# Matching a Helical Minibinder to a DUF1269 Protein Surface

A surface that mixes hydrocarbon with carboxylates poses a double problem: a binder must cover the nonpolar groups without leaving the nearby charges stripped of water and unpaired. The site on this DUF1269 domain-containing protein from Actinomycetota was such a surface, built from strands, loops and a helix.

Target sequence: MTLAPVEYAVIEFGDSTVTGDLVPALTELVETGLVHVIDLVFLSKDADGTVTVLELDDLPEGTAAAFAGLEHDIDDLVNETDLQVEAELLSPGTSAVVIVWENLWAQRFSDAVLASGGVLLDSQKVPQDVAAAALAAHLASLD

Starting minibinder, 64 residues: SKFEAFYLVQKNKYLRYVRKKFGKNSPEFKKLRDSIYKEIVEKYEKYGSDLLKMVLESFEKEFL

This is the structural model for those sequences.
Amino acid sequence: MTLAPVEYAVIEFGDSTVTGDLVPALTELVETGLVHVIDLVFLSKDADGTVTVLELDDLPEGTAAAFAGLEHDIDDLVNETDLQVEAELLSPGTSAVVIVWENLWAQRFSDAVLASGGVLLDSQKVPQDVAAAALAAHLASLD
Amino acid sequence: SKFEAFYLVQKNKYLRYVRKKFGKNSPEFKKLRDSIYKEIVEKYEKYGSDLLKMVLESFEKEFL
């Protein structure tokens, strides 16, 4: 048994808790078997700095349904210290989602490399914000 | 140092996931635990922030 690579993201939303296209996009990845969501935490910080953890039932309709059966238990995976640290990143008057997931597709690929007798010499990710900045600079230079 | 503490608590969530999947006596858990503990100690010694102290104390209480 091997472990799939794990990633996390924190996404901050302005004055609203609108998750927009995030839920449909994440749902598609889960439903196609490309990822397995380990933990999903919704935080809100009001203008006074008071932080609230939002329950699945308090989220926009469809969010709770999309993650029904998610193996997520704050008592098991997220503790009070985690929440305090995560809350420190939030700007007053904003909300955020923190997602931790396994990349199941990467596990299948790694297993295929091993089964073929291959040796993985290097594997790295370029962060999307770095890639996006590089692309924007490239496109600006083509004018 | 806020981002250092944030990064470390995500690793602690992963450590709890590994414990649930493989068991607390598994080599997978023990190797990951010792690696994360070393990293938390090194970051706290380097930066000395209150958040890193909280992460270190919480880790010691739960995993050691």
């Amino acid at each position: 048994m091997t472990l799939a690579p794990v990633e996390y993201a924190v996404i901050e939303f302005g004055d609203s808790t609108v998750t927009g296209d995030l839920v449909p996009a994440l749902t598609e990845l889960v439903e196609t078997g490309l990822v397995h969501v380990i933990d999903l935490v919704f935080l809100s910080k009001d203008a006074d700095g008071t932080v609230t953890v939002l329950e699945l039932d308090d989220l926009p309709e469809g969010t709770a349904a999309a993650f029904a059966g998610l193996e997520h238990d704050i008592d098991d995976l997220v503790n009070e210290t985690d929440l305090q640290v995560e809350a420190e990143l939030l700007s007053p008057g904003t909300s955020a989602v923190v997602i931790v997931w396994e990349n199941l597709w990467a596990q299948r690929f790694s297993d295929a490399v091993l089964a073929s007798g291959g040796v993985l010499l290097d594997s790295q990710k370029v962060p999307q914000d770095v890639a996006a900045a590089a692309l924007a600079a490239h496109l600006a230079s083509l004018d | 140092s806020k981002f250092e503490a944030f990064y470390l608590v995500q690793k602690n969530k992963y450590l709890r996931y590994v414990r649930k999947k493989f068991g607390k006596n598994s080599p997978e858990f023990k190797k990951l635990r010792d690696s994360i503990y070393k990293e938390i100690v090194e970051k706290y010694e380097k930066y000395g922030s209150d958040l890193l102290k909280m992460v270190l104390e919480s880790f010691e209480k739960e995993f050691l």

All structures and binding effects described here were computed, not measured. The binder met the target through its first and third helices. Every substitution was made in the binder, on the best design so far, called the template.

## 1. Q10R

Q10, on the first helix, lay against the target's Y8 and hydrogen-bonded to its E86. The Q10R mutant looked like a large step backward in predicted binding, and no reliable bound arrangement emerged. One possible reason was competition with the binder's K13, a helical turn away and already paired with E86.

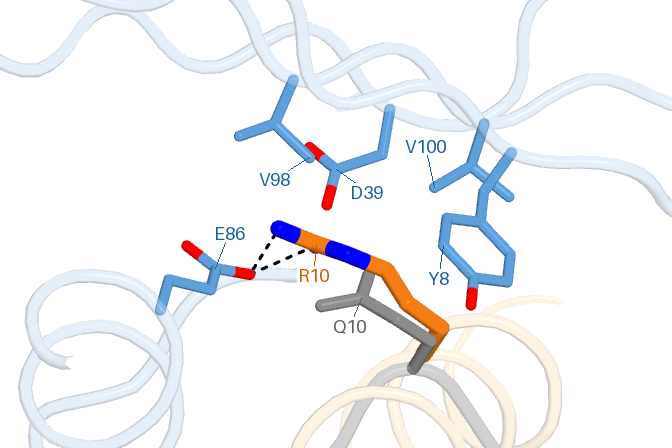
Q10R near target Y8, D39 and E86, with the old side chain gray, the new one orange and target residues blue. Each close-up shows one of several predicted models, with close polar atoms joined by dashes; some don't hold up in repeat predictions, and the text doesn't count them.

## 2. R16S/F22L

R16 formed a salt bridge with the target's D82 and held its L77 by side-chain contact and a backbone hydrogen bond, while F22 touched target M1 and L3. Relative to the template, R16S/F22L lowered predicted affinity. S16 had no lasting partner, and L22 kept only M1. Serine was probably too short to replace arginine, though either substitution could have contributed.

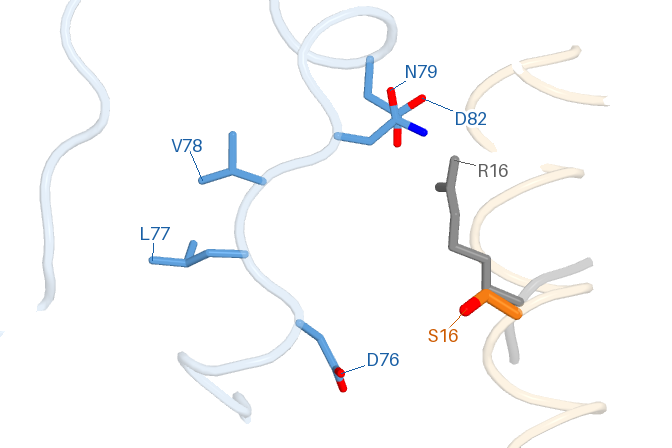
R16S beside target L77, N79 and D82.

## 3. K13V/S58D

K13 formed salt bridges with the target's D39 and E86 and touched its V78 and D82. S58, on the third helix, hydrogen-bonded to target T81. In the computational screen, K13V/S58D was predicted to strengthen binding, and it became the template.

V13 nestled among target Y8, L77, V78 and V100, a nonpolar cluster that plausibly suited valine better than a charged amine. D58 hydrogen-bonded to both N79 and T81, despite the nearby negative charge of D82. Elsewhere, the binder's Q10 lost its hydrogen bond to E86. The gain belonged to the pair and could not be divided.

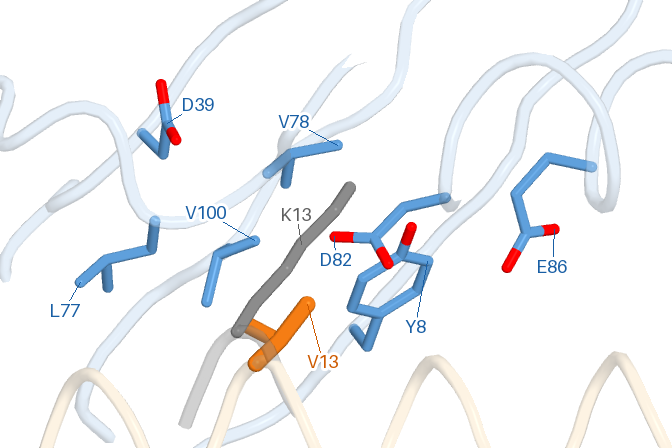
K13V among target Y8, L77, V78 and V100.

## 4. F22A/D58S

F22 now rested on the target's L3, and D58 bonded to its N79 and T81. In the models, F22A/D58S looked like a step backward. A22 made no persistent contact, and S58 kept T81 but lost N79. Losing either the nonpolar cover or the hydrogen bond could have been responsible.

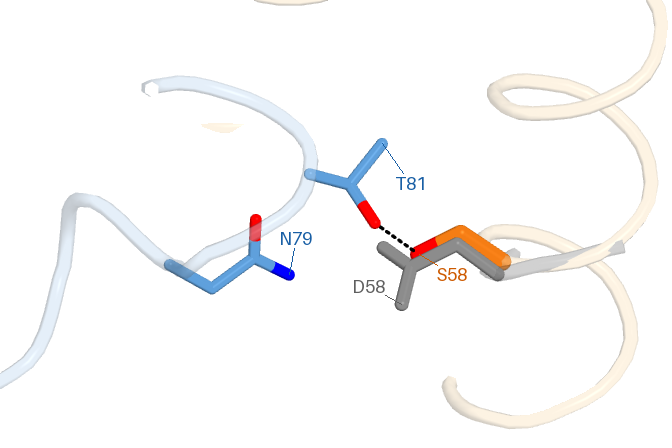
D58S beside target N79 and T81.

## 5. K20I

K20, on the first helix, formed a salt bridge with the target's loop residue D75. K20I kept predicted affinity near baseline, and the template was retained. I20 touched target I74 instead, so a nonpolar contact apparently compensated for an ion pair of modest value.

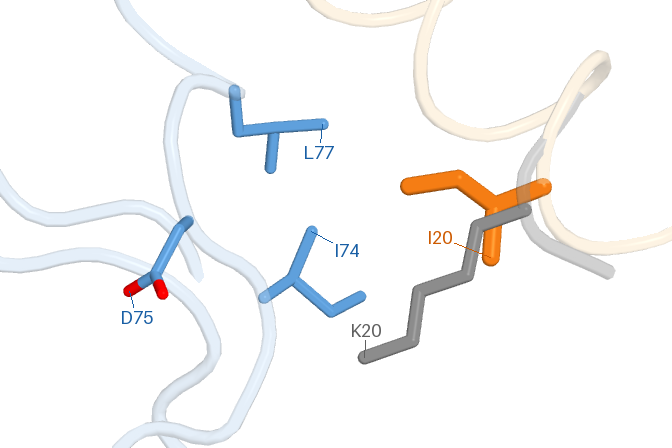
K20I near target I74, D75 and L77.

## 6. Y14M

Y14 leaned on V6 in a target strand. Y14M was predicted to leave binding essentially unchanged and was not carried forward. Methionine touched the same valine, suggesting that this contact needed nonpolar bulk more than a ring or hydroxyl.

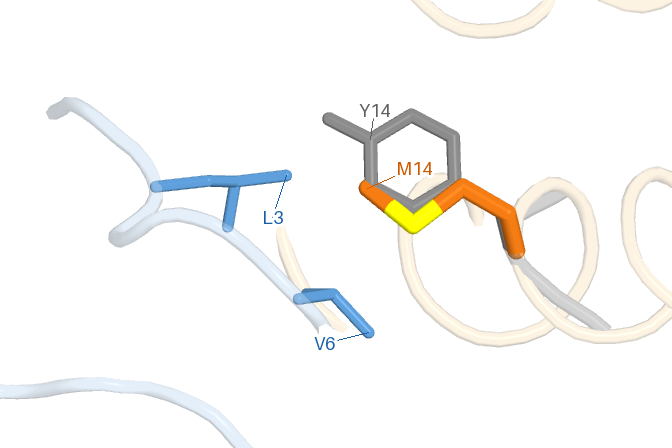
Y14M beside target L3 and V6.

## 7. Q10R

In the template containing V13 and D58, Q10 touched only the target's Y8. Here the Q10R mutant looked like an improvement in predicted binding, and it became the template.

R10 kept the Y8 contact and formed a salt bridge with target E86. The same substitution had fared badly in design 1, when K13 held that carboxylate. Removing the lysine had probably freed E86 for arginine, although position 58 also differed. The value of a substitution thus depended on the surrounding sequence.

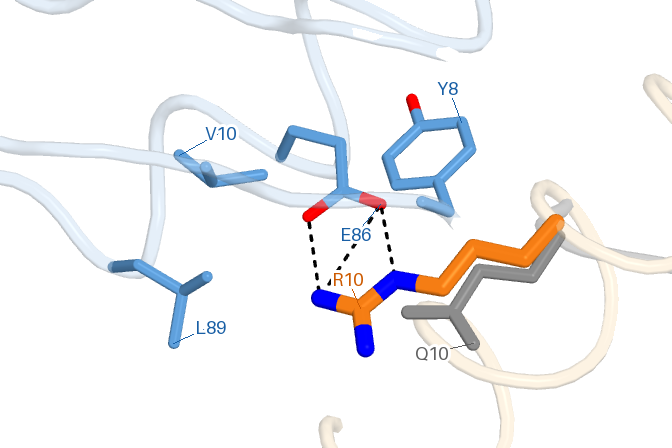
Q10R near target Y8, V10, E86 and L89.

## 8. R16M/F22W

R16 engaged the target's L77, N79 and D82, and F22 covered its L3. Against the template, R16M/F22W sharply lowered predicted affinity. W22 still touched L3 and M16 still touched L77, but the salt bridge and backbone hydrogen bond were gone. Methionine's lack of charge and hydrogen-bond donors was a likely cause, though a cost from the bulkier tryptophan could not be excluded.

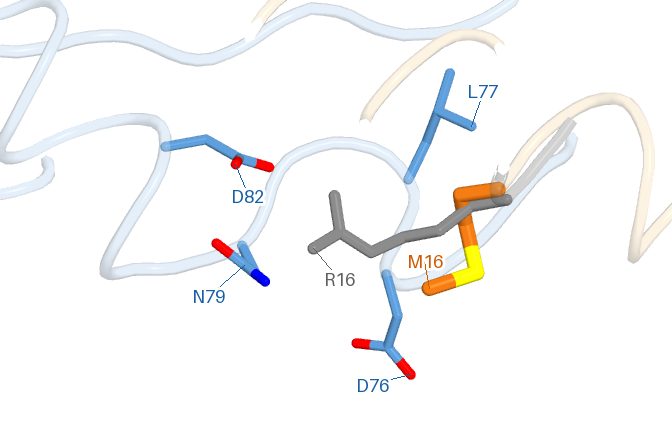
R16M beside target L77, N79 and D82.

## 9. R10D/R16L

R10 and R16 paired with the target's E86 and D82, respectively. R10D/R16L was predicted to weaken binding greatly, and the complex could not be modelled with confidence. Replacing both cations with an acid and a hydrocarbon presumably left the binder poorly matched to the acidic target helix.

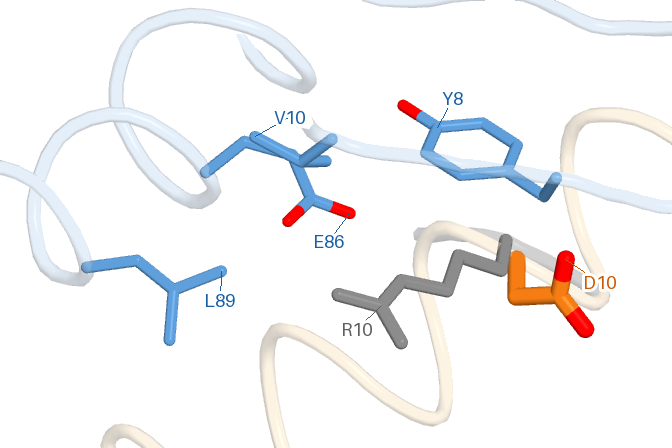
R10D, overlaid on the template's pose, near target Y8 and E86.

## 10. Y17L

Y17, on the first helix, touched the target's V6, I38 and E102 and hydrogen-bonded to the last of these. Y17L looked like a setback for predicted binding. Leucine touched V6 and L77 but lost I38 and E102, and the binder's K21 also lost its salt bridge to E102. Tyrosine probably fitted because it offered both a broad ring for the strands and a hydroxyl for the acid.

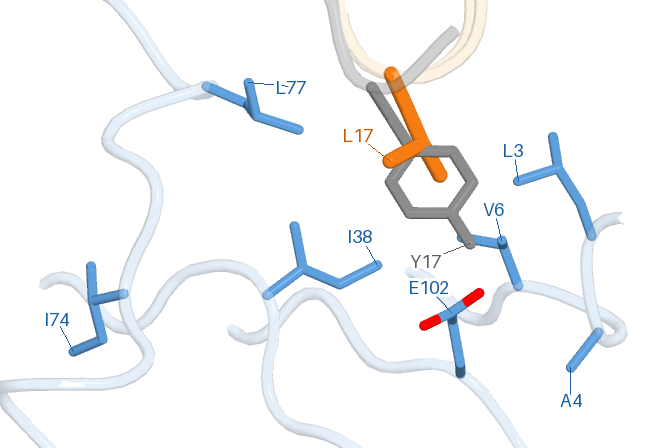
Y17L among target V6, I38, L77 and E102.

## 11. M54Q

M54, on the third helix, lay along the target's Q84. With the template as the baseline, M54Q greatly reduced predicted affinity. Q54 hydrogen-bonded to Q84, but the binder's D58 lost its bonds to target N79 and T81. The polar replacement may have shifted the helix, gaining a bond at the expense of better ones nearby.

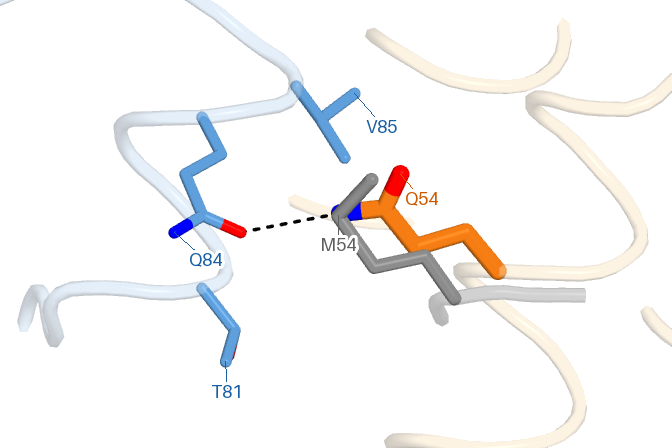
M54Q beside target T81, Q84 and V85.

## 12. M54I/D58S

M54 contacted the target's Q84, while D58 bonded to its N79 and T81. The calculations predicted weaker binding for M54I/D58S. I54 only grazed T81, Q84 and V85, and S58 again lacked the N79 bond. Branched isoleucine may have missed methionine's flexible reach, but the two effects were not separable.

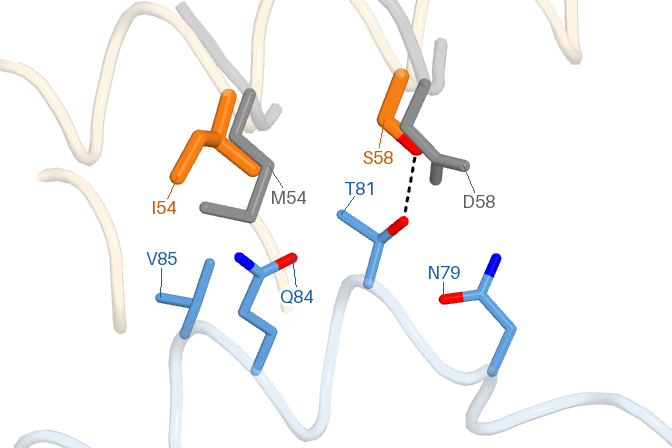
M54I/D58S near target N79, T81, Q84 and V85.

## 13. E62F

E62, near the end of the third helix, only brushed the target's N79. The E62F mutant looked like a step backward in the predictions. F62 found no stable partner, and the distant salt bridge between binder K21 and target E102 disappeared. The local contacts did not explain the decline.

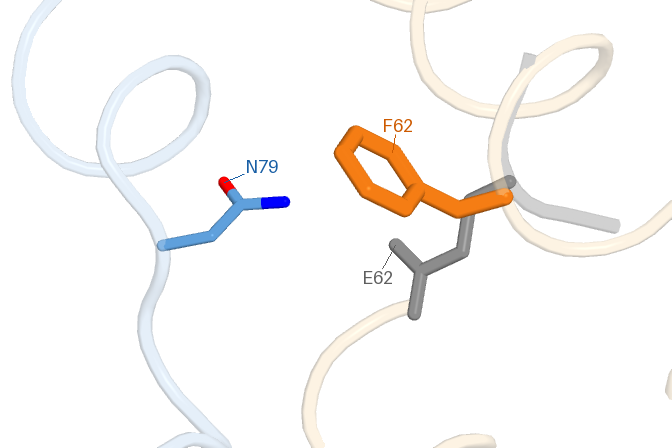
E62F near target N79.

## 14. R10D

R10 lay against the target's Y8 and paired with its E86. Compared with the template, R10D lowered predicted affinity by a wide margin. Aspartate still touched Y8 but placed a negative charge beside E86. Attraction had presumably become repulsion, and this substitution alone sufficed for a large loss like that of design 9.

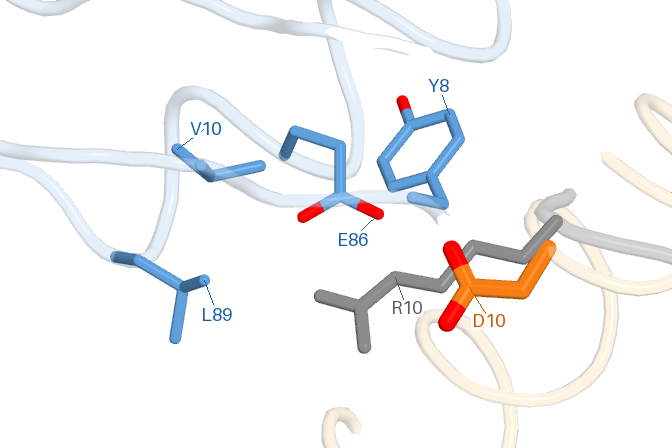
R10D near target Y8 and E86.

## 15. F3M/F6P

At the start of the first helix, F3 had no consistent target contact, while F6 touched the target's V85, E88 and L89. F3M/F6P was predicted to strengthen binding and became the template.

M3 reached L89, and P6 sat against V85 and L89 without touching E88. Proline usually disrupts helices but tends to be better tolerated near their beginnings. Its compact ring and the flexible methionine may together have fitted this nonpolar patch better, though neither was tested alone.

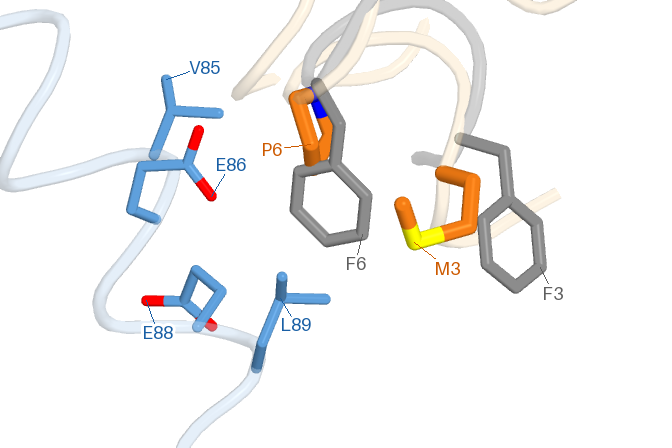
F3M/F6P beside target V85, E88 and L89.

## 16. R16N/D58H

R16 held the target's L77, N79 and D82, and D58 bonded to its N79 and T81. R16N/D58H looked like a major step backward in predicted binding, with no dependable model of the complex. Both substitutions altered polar contacts around the same target segment. Asparagine lacked arginine's reach and charge, and histidine may have fitted poorly in place of aspartate.

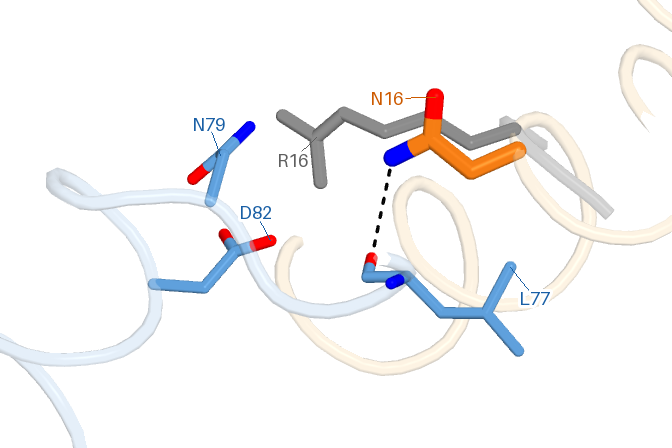
R16N near target L77, N79 and D82.

## 17. P6G/V13A

P6 covered the target's V85 and L89, and V13 sat among its Y8, L77, V78 and V100. Relative to the template, P6G/V13A lowered predicted affinity. G6 made only glancing contacts, A13 lost V78 and V100, and the binder's M3 left L89. A new salt bridge from binder K2 to target E88 did not make up the difference. The smaller residues probably left both nonpolar patches underfilled.

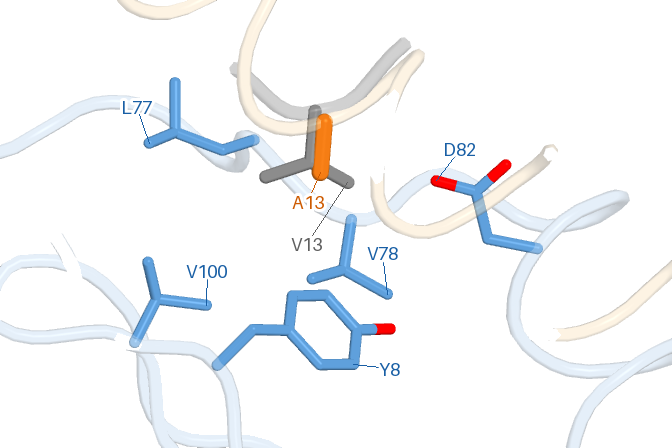
V13A among target Y8, L77, V78 and V100.

## 18. V9Y

V9, on the first helix, rested against the target's D82 and V85. In the screen, V9Y was predicted to weaken binding substantially. Y9 touched T81 and V85, while binder V13, R16 and L51 lost contact with target V100, N79 and E88, respectively. These scattered losses suggested that the large ring had wedged the surfaces apart.

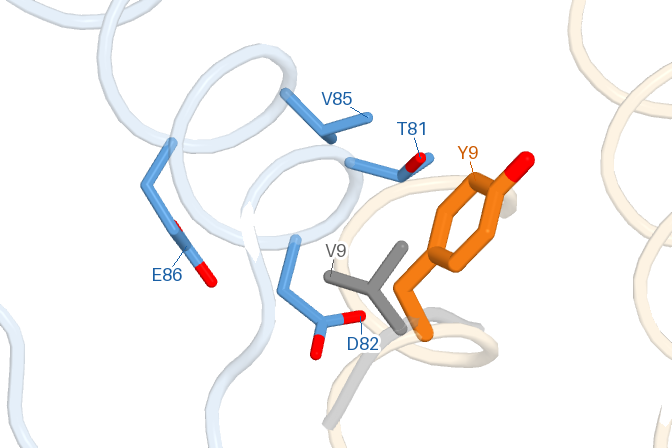
V9Y beside target T81, D82, V85 and E86.

## What the target asks of a binder

The best design was design 15, which carried F3M/F6P/Q10R/K13V/S58D. It was predicted to bind far better than the starting minibinder, with a confidently modelled interface.

Final sequence: SKMEAPYLVRKNVYLRYVRKKFGKNSPEFKKLRDSIYKEIVEKYEKYGSDLLKMVLEDFEKEFL

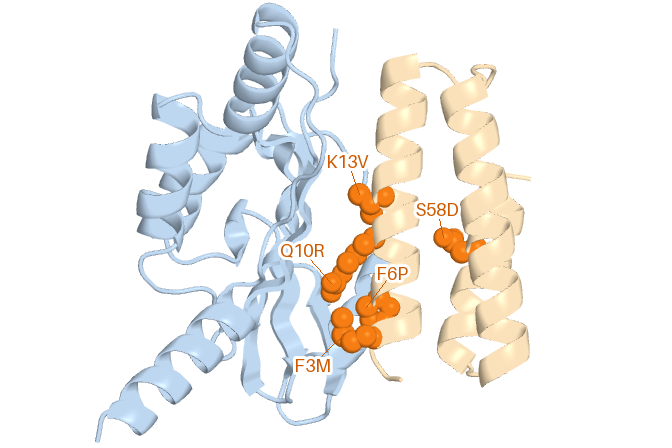
The final complex, with the target pale blue, the binder pale orange and side chains that differ from the start shown as orange spheres.

The predictions favored a first helix with closely fitted nonpolar residues: valine at 9 against target V85, valine at 13 in the cluster around target Y8 and V78, and methionine with proline at 3 and 6 over target L89. They favored arginine at 10 for target E86, though only in the background with V13 and D58, and tyrosine at 17 for target I38 and E102. Arginine at 16 appeared suited to target D82 and the L77 backbone. Every design lacking it fared worse, as did every design lacking F22, although all carried a second substitution.

On the third helix, the models preferred methionine at 54 against target Q84 and aspartate at 58 for target N79 and T81, the latter also judged only from paired changes. Binder positions 14 and 20 tolerated the nonpolar replacements tried. The predictions argued against an acid at 10, a large ring at 9, leucine at 17, glutamine at 54, phenylalanine at 62, and shrinking 6 and 13 together.